# Reviewing a minibinder against a HicA-like toxin

The target was the HicA-like toxin of a HicAB toxin-antitoxin system.

Target sequence: MSKFEKLLLKVLSGKSDKNLSISDLKTLLTQLGFQDRGGAGSHTIYKRDEIPEMINIQSTKDGKAKPYQVKQIREIIIYYKLSKQ

Starting 94-residue binder: ELELAKIVKKVMGPPWKAYESDDGAALYTPLSGDIYINVITDEIEGIADVFVFRGDEIIYLKTTDKKKLEKILRLARRASEGDEEALEELKKIQ

Predicted structure:
Amino acid sequence: MSKFEKLLLKVLSGKSDKNLSISDLKTLLTQLGFQDRGGAGSHTIYKRDEIPEMINIQSTKDGKAKPYQVKQIREIIIYYKLSKQ
Amino acid sequence: ELELAKIVKKVMGPPWKAYESDDGAALYTPLSGDIYINVITDEIEGIADVFVFRGDEIIYLKTTDKKKLEKILRLARRASEGDEEALEELKKIQ
């Protein structure tokens, strides 16, 4: 499995929400077609034209993603069927 | 207990989407016109980050004060409904 496919499966499993890095989530979002639209403070905003939801990623001191961020990304992937690969 | 997220939900009212965990939440409102509202809460530190987007413009407001949070949210809701004066007032809040 590619690094992308492994990361996608980790997010979809729901078993790793406290152990995913912000860097990996940003990479996953870019590979799913989301674009970095800038941000403010410690936040980076990701958007994709056909998807009304935006994803706001906040940097953390330990580099780990917040679990609610992972939950959001998982639900968007499922709802919009972005895991078809 | 997600006290800040509850305030956001109460003041903004439906429809909105929320993604929650023990330590915080990301809340989004459906877009009205060119405006999109996103609130990120840190329930451990008691911090709310409010983002109001208009096209390429980002208005970012950070607060630990619940009354100030309610004021920001009411202005953001009005701005999302097309109230340009509310948008300008948001820009004056620091």

The site spanned target strands bearing A40, H43 and N56, a loop bearing E53 and M54, and a helical surface around Y68 and Q72. Nothing was measured at the bench: structures and outcomes alike were computed.

## 1. D49->T + Y60->R

Binder D49 hydrogen-bonded to target H43, and binder Y60 rested on target A40. The prediction was a large loss in affinity relative to the starting design. No reliable pose emerged, perhaps because two neighbouring supports changed together.

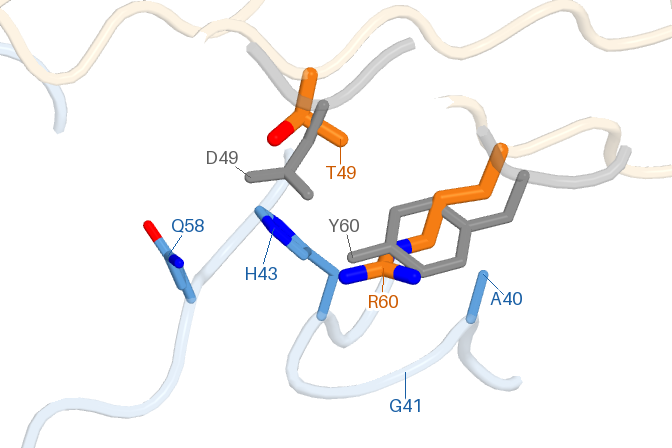
D49->T + Y60->R, with old side chains gray, new ones orange, and target A40, G41, H43 and Q58 blue. Only one of the repeated predictions is pictured each time, with dashes for its possible hydrogen bonds; a bond that most other predictions lack is treated as absent in the text.

## 2. Y28->N + N38->S + F51->Q

Binder Y28 engaged target M54, N56 and Q72, while binder N38 and F51 met target N56 and H43, respectively. The modelled complex was far looser than the starting one. Binder N28 kept only a bond to the target M54 backbone. The other replacements retained their partners, but binder D49 lost its hydrogen bond. The smaller side chains probably filled the interface less well.

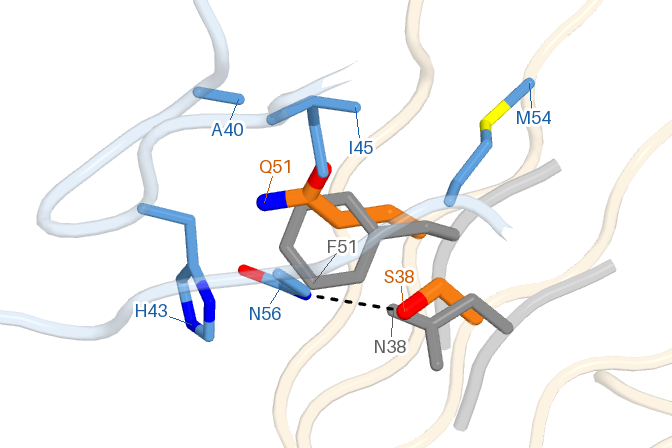
N38->S + F51->Q near target H43, M54 and N56.

## 3. Y19->F + F51->Y

Binder Y19 lay against target Q72 and E75, and binder F51 against target H43. The variant was predicted to hold on far more loosely than the starting design. Binder F19 kept its packing. Binder Y51 hydrogen-bonded to target H43, but binder D49 lost that bond and binder I40 left target H43 and N56, suggesting that the added hydroxyl crowded its neighbours.

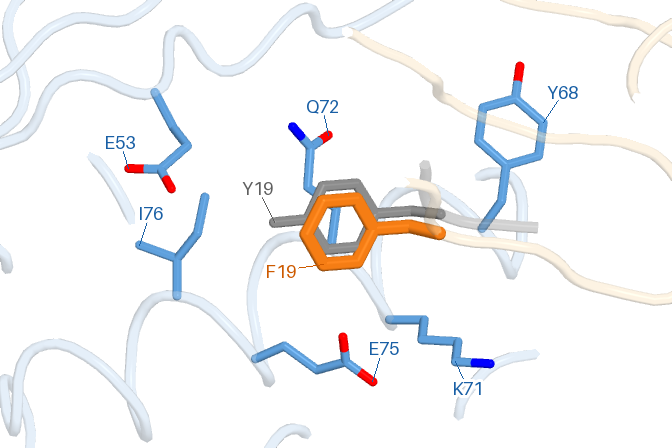
Y19->F near target Q72 and E75.

## 4. A25->G + K71->E

Binder A25 grazed target Y68, while binder K71, on the second helix, had no steady contact. With these replacements, predicted binding improved, and the variant became the current lead. Neither position gained a partner, so their contacts did not explain the improvement.

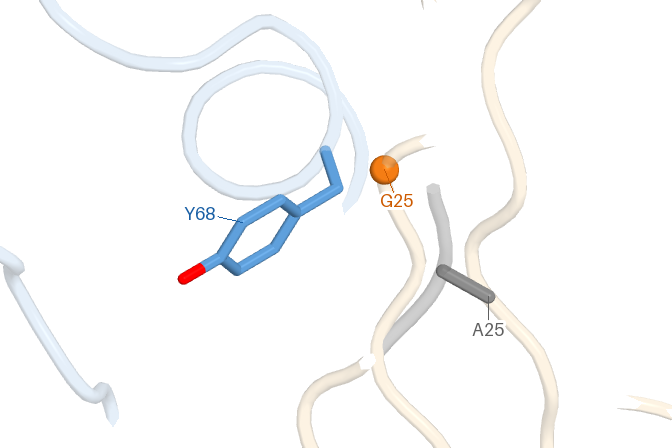
A25->G beside target Y68, with the old binder laid onto the new pose.

## 5. Y19->R + Y60->T

Binder Y19 covered target K71, Q72 and E75, and binder Y60 met target A40. Computed affinity decreased sharply from that of the current lead. The binder could not be placed confidently, possibly because it had lost flat aromatic surfaces at both ends of the site.

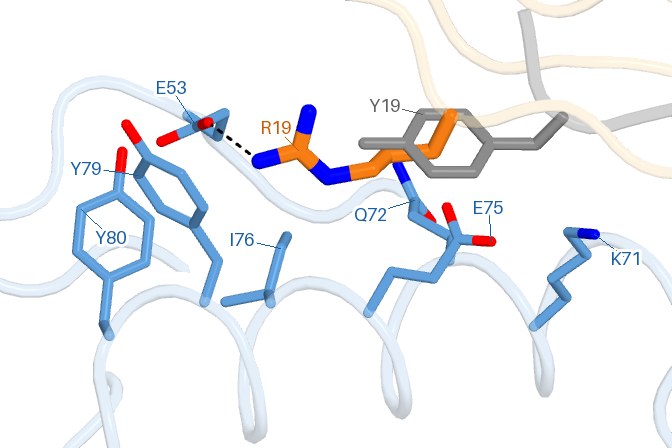
Y19->R near target K71, Q72 and E75.

## 6. D23->N + A26->G + L27->F

Binder D23 and A26 brushed target P67 and Y68, respectively, and binder L27 packed against target Y68 and Q72. The variant showed a large predicted loss in affinity. Binder G26 still grazed the target, but binder N23 and F27 had no steady contact. The ring may not have fitted where leucine had, and glycine may have loosened the second strand.

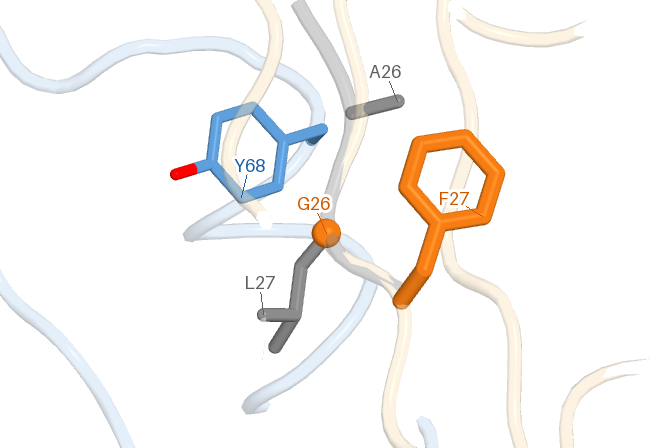
A26->G + L27->F beside target Y68, with the old binder laid onto the new pose.

## 7. D49->P + F51->I

Both original residues, on the binder's fourth strand, leaned on target H43. The complex was expected to be far looser than with the current lead, and its geometry was uncertain. Proline lacks the backbone NH used in strand pairing and may have distorted the sheet.

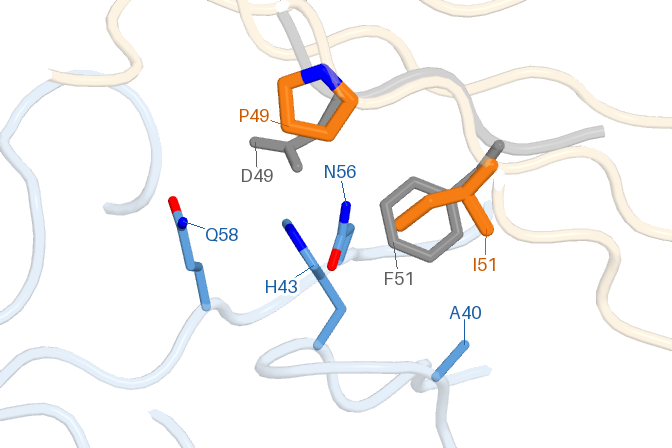
D49->P + F51->I near target H43 and N56.

## 8. Y19->Q + A26->V

Binder Y19 lay across target K71, Q72 and E75, while binder A26 just reached target Y68. The modelled binder held on far more loosely than the current lead. No dependable pose was found, leaving the lost ring and valine's extra bulk as possible causes.

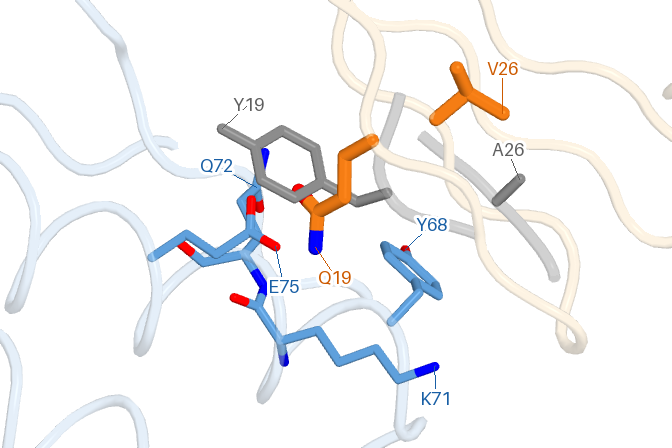
Y19->Q + A26->V near target Y68, K71, Q72 and E75.

## 9. I40->F + F51->M

Binder I40, on the third strand, touched target N56 and Y68, and binder F51 touched target H43. Predicted binding weakened greatly. Both positions kept their partners and binder F40 also reached target H43, so side-chain shape may have mattered more than simple contact.

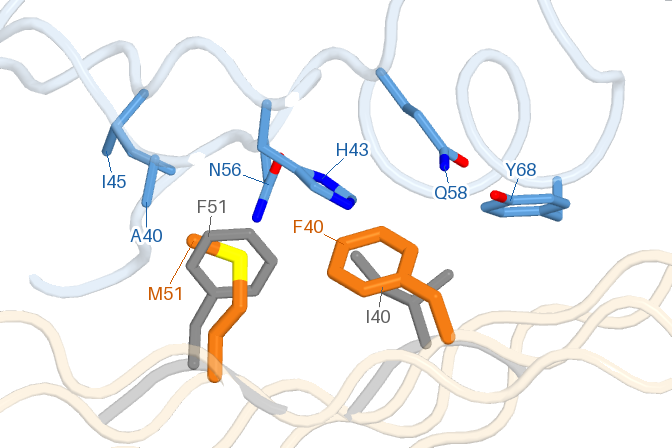
I40->F + F51->M near target H43, N56 and Y68.

## 10. E20->W + A26->Y + D56->Y

Binder E20 made a backbone hydrogen bond to target K71, binder A26 skimmed target Y68, and binder D56 formed a salt bridge with target R37. Predicted affinity fell steeply, with no trustworthy pose. Three large aromatics may have been hard to accommodate, and removing two acids may have reduced attraction to this basic site.

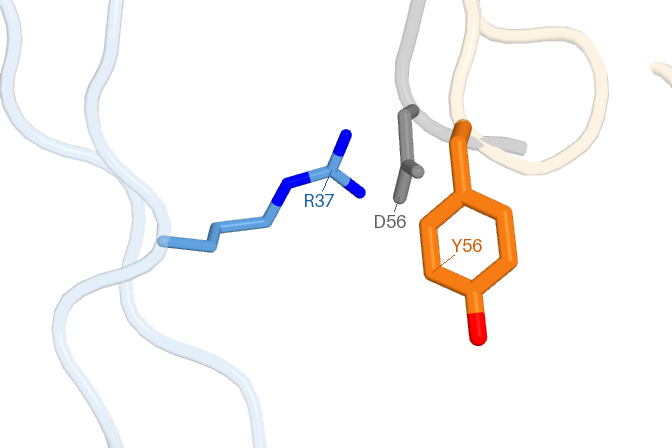
D56->Y beside target R37.

## 11. Y19->F + Y60->Q

Binder Y19 contacted target K71, Q72 and E75, and binder Y60 covered target A40. A large loss in affinity was computed. Binder F19 no longer reached target K71, although binder Q60 kept its partner and binder Y28 and Y36 gained contacts with the target loop. With step 3, this hinted that the binder's Y19 hydroxyl mattered, though neither step isolated it.

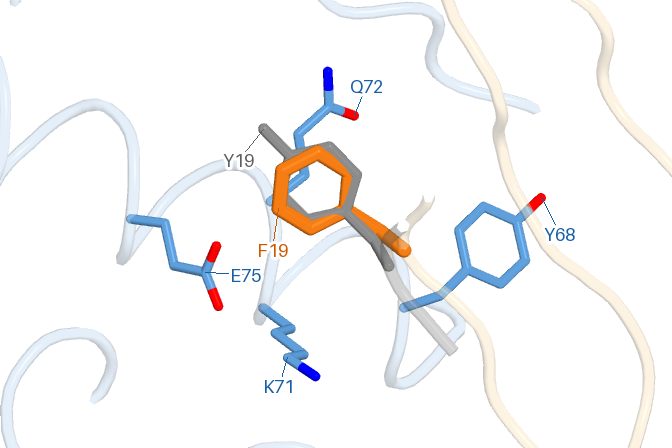
Y19->F near target Y68, K71, Q72 and E75.

## 12. D23->N + F51->Y + E71->K

Binder D23 lightly touched target P67, binder F51 rested on target H43, and binder E71 had no steady partner. The predicted complex was far looser than with the current lead. Crowding by tyrosine, as suspected in step 3, was possible, but the pose was too uncertain to tell.

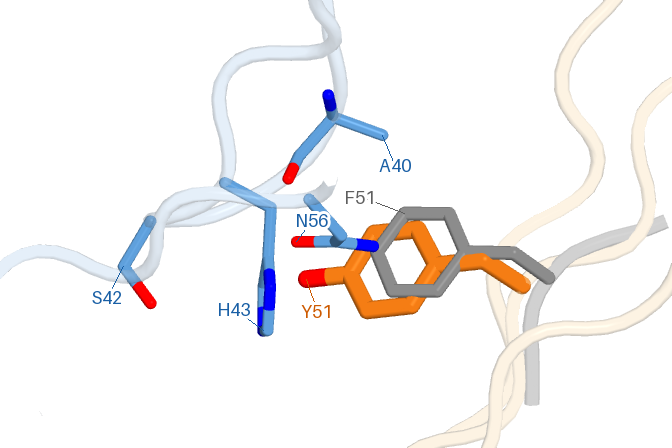
F51->Y near target A40, H43 and N56, with the variant laid onto the earlier design's pose.

## 13. D23->W + A26->V + F51->L

Binder D23 and A26 made glancing contact with target P67 and Y68, respectively, while binder F51 met target H43. The variant was expected to grip far more loosely. Binder W23 settled against target P67 and binder L51 kept its partner, but binder V26 lost contact. Leucine may have been a poor substitute for a flat ring against histidine.

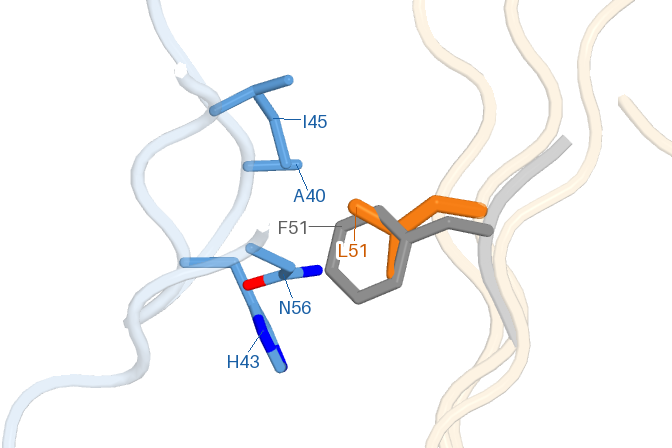
F51->L near target A40, H43, I45 and N56.

## 14. E20->P + D23->N

The backbone of binder E20 bonded to target K71, and binder D23 brushed target P67. Modelled binding weakened severely, and no convincing pose remained. Proline may have bent the first strand out of its bonding geometry.

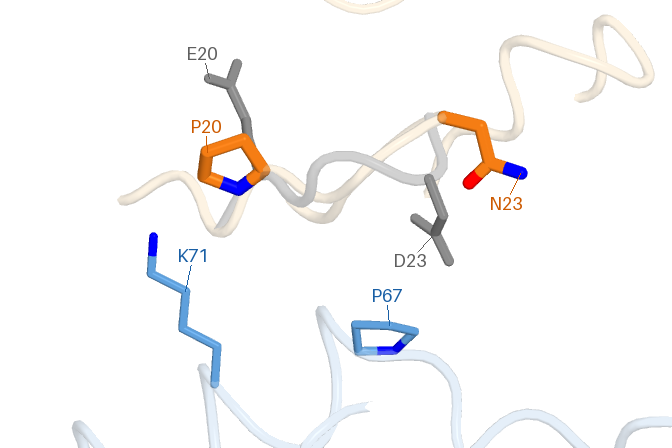
E20->P + D23->N near target P67 and K71.

## 15. Y19->R + E20->Y

Binder Y19 packed along the target helix, beside the backbone bond from binder E20 to target K71. Expected affinity dropped far below that of the current lead. The pose was unresolved, but the lost packing and added positive charge near target K71 were plausible causes.

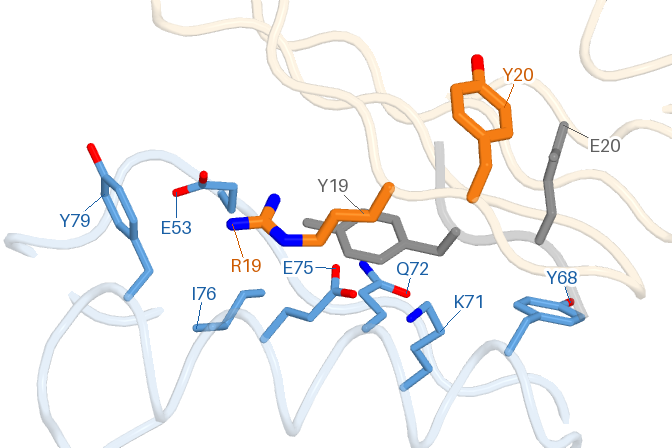
Y19->R + E20->Y near target K71, Q72 and E75.

## 16. F53->I + I58->Q

Binder F53 sat on target I45 and M54, and binder I58, on the fifth strand, touched target G39. A gain in affinity was predicted, making this the current lead. Binder I53 now met target R37 and M54, while binder Q58 hydrogen-bonded to target R37 and the G39 backbone. Glutamine's amide probably suited this polar edge. Binder Y19, Y36 and F51 also gained contacts, although binder D56 lost its salt bridge.

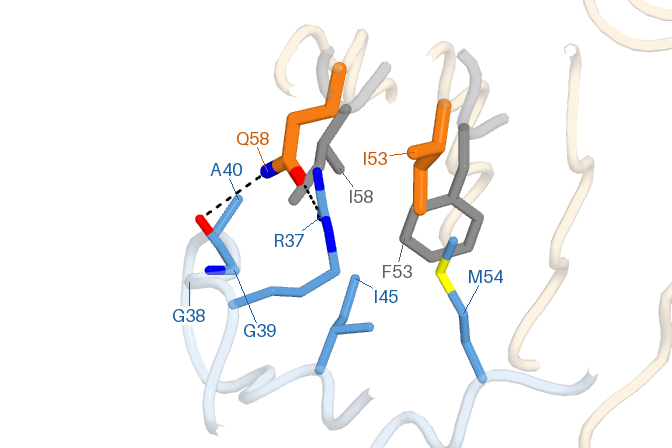
F53->I + I58->Q near target R37, G39, I45 and M54.

## 17. L2->P + P30->Y + I53->F

Binder L2 and P30 had no steady contacts, while binder I53 touched target R37 and M54. The modelled complex was tighter, and all three replacements were carried forward. Binder F53 returned to target I45 and M54, and binder P2 and Y30 still lacked partners. Binder W16 reached target E53 and binder Y19 spread onto target Y68 and K71, though binder Y19 and Y36 lost hydrogen bonds. Removing proline from the second strand may have helped the sheet settle.

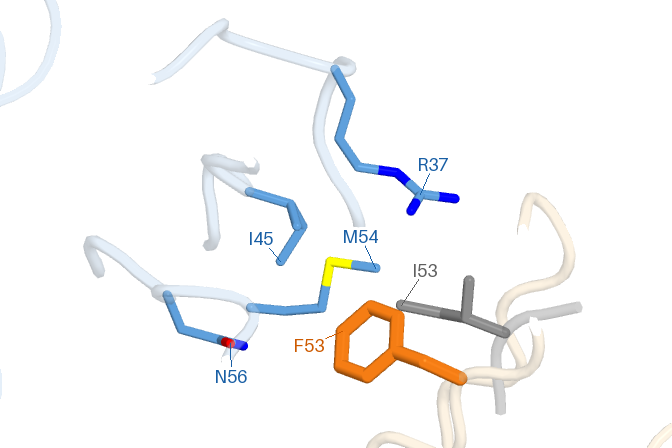
I53->F near target R37, I45 and M54.

## 18. W16->A + G25->E

Binder W16 lay on target E53, and binder G25 grazed target Y68. The variant was predicted to hold about as tightly as the current lead, which was retained. Binder E25 formed a salt bridge with target K66 and binder D49 bonded to target H43. However, binder A16 lost contact and binder K17 and D42 lost their salt bridges, so gains and losses probably cancelled.

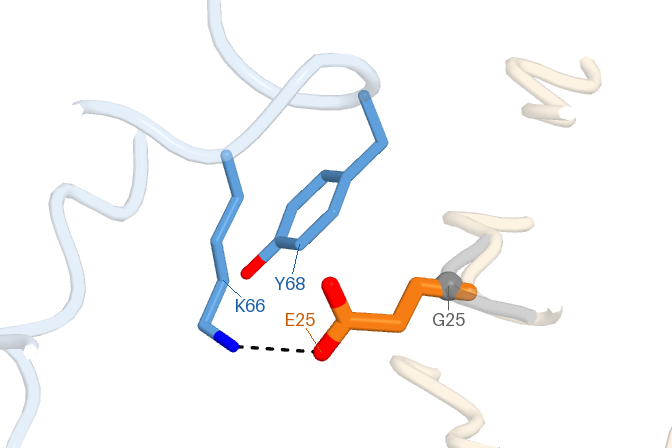
G25->E near target K66 and Y68.

## What the predictions favored

The best design came from step 17 and was predicted to bind far better than the start. It carried L2->P + A25->G + P30->Y + I58->Q + K71->E.

Final sequence: EPELAKIVKKVMGPPWKAYESDDGGALYTYLSGDIYINVITDEIEGIADVFVFRGDEQIYLKTTDKKKLEEILRLARRASEGDEEALEELKKIQ

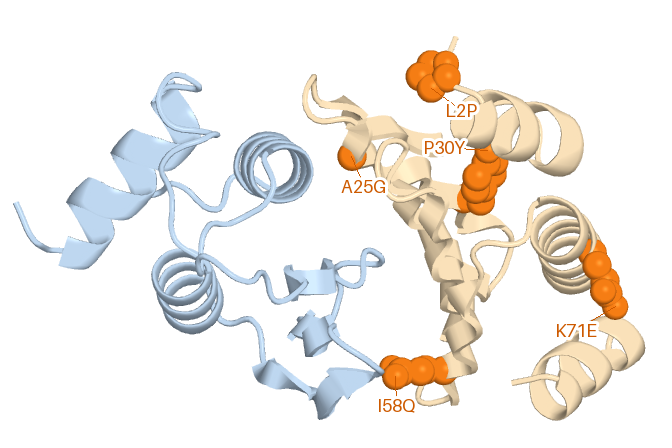
The final complex, with the target pale blue, the binder pale orange and side chains that differ from the start as orange spheres.

The predictions favored a binder sheet presenting aromatic rings: Y19 against the target helix, F51 against target H43, and Y60 against target A40. Aliphatic binder L27 and I40 covered target Y68, and binder position 53 accepted phenylalanine or isoleucine against target M54.

Polar partners completed the final interface. Binder K17, D22 and D42 paired with target E53, K18 and K66, respectively, while binder N38 bonded to target N56 and binder D49 rested on target H43. Glutamine at binder position 58 appeared to suit the edge near target R37.

Disfavored variants replaced binder Y19, D23, F51 or Y60, put proline at binder strand positions 20 or 49, or enlarged binder A26, L27 or I40. Because every step combined replacements, each of these preferences remained an inference.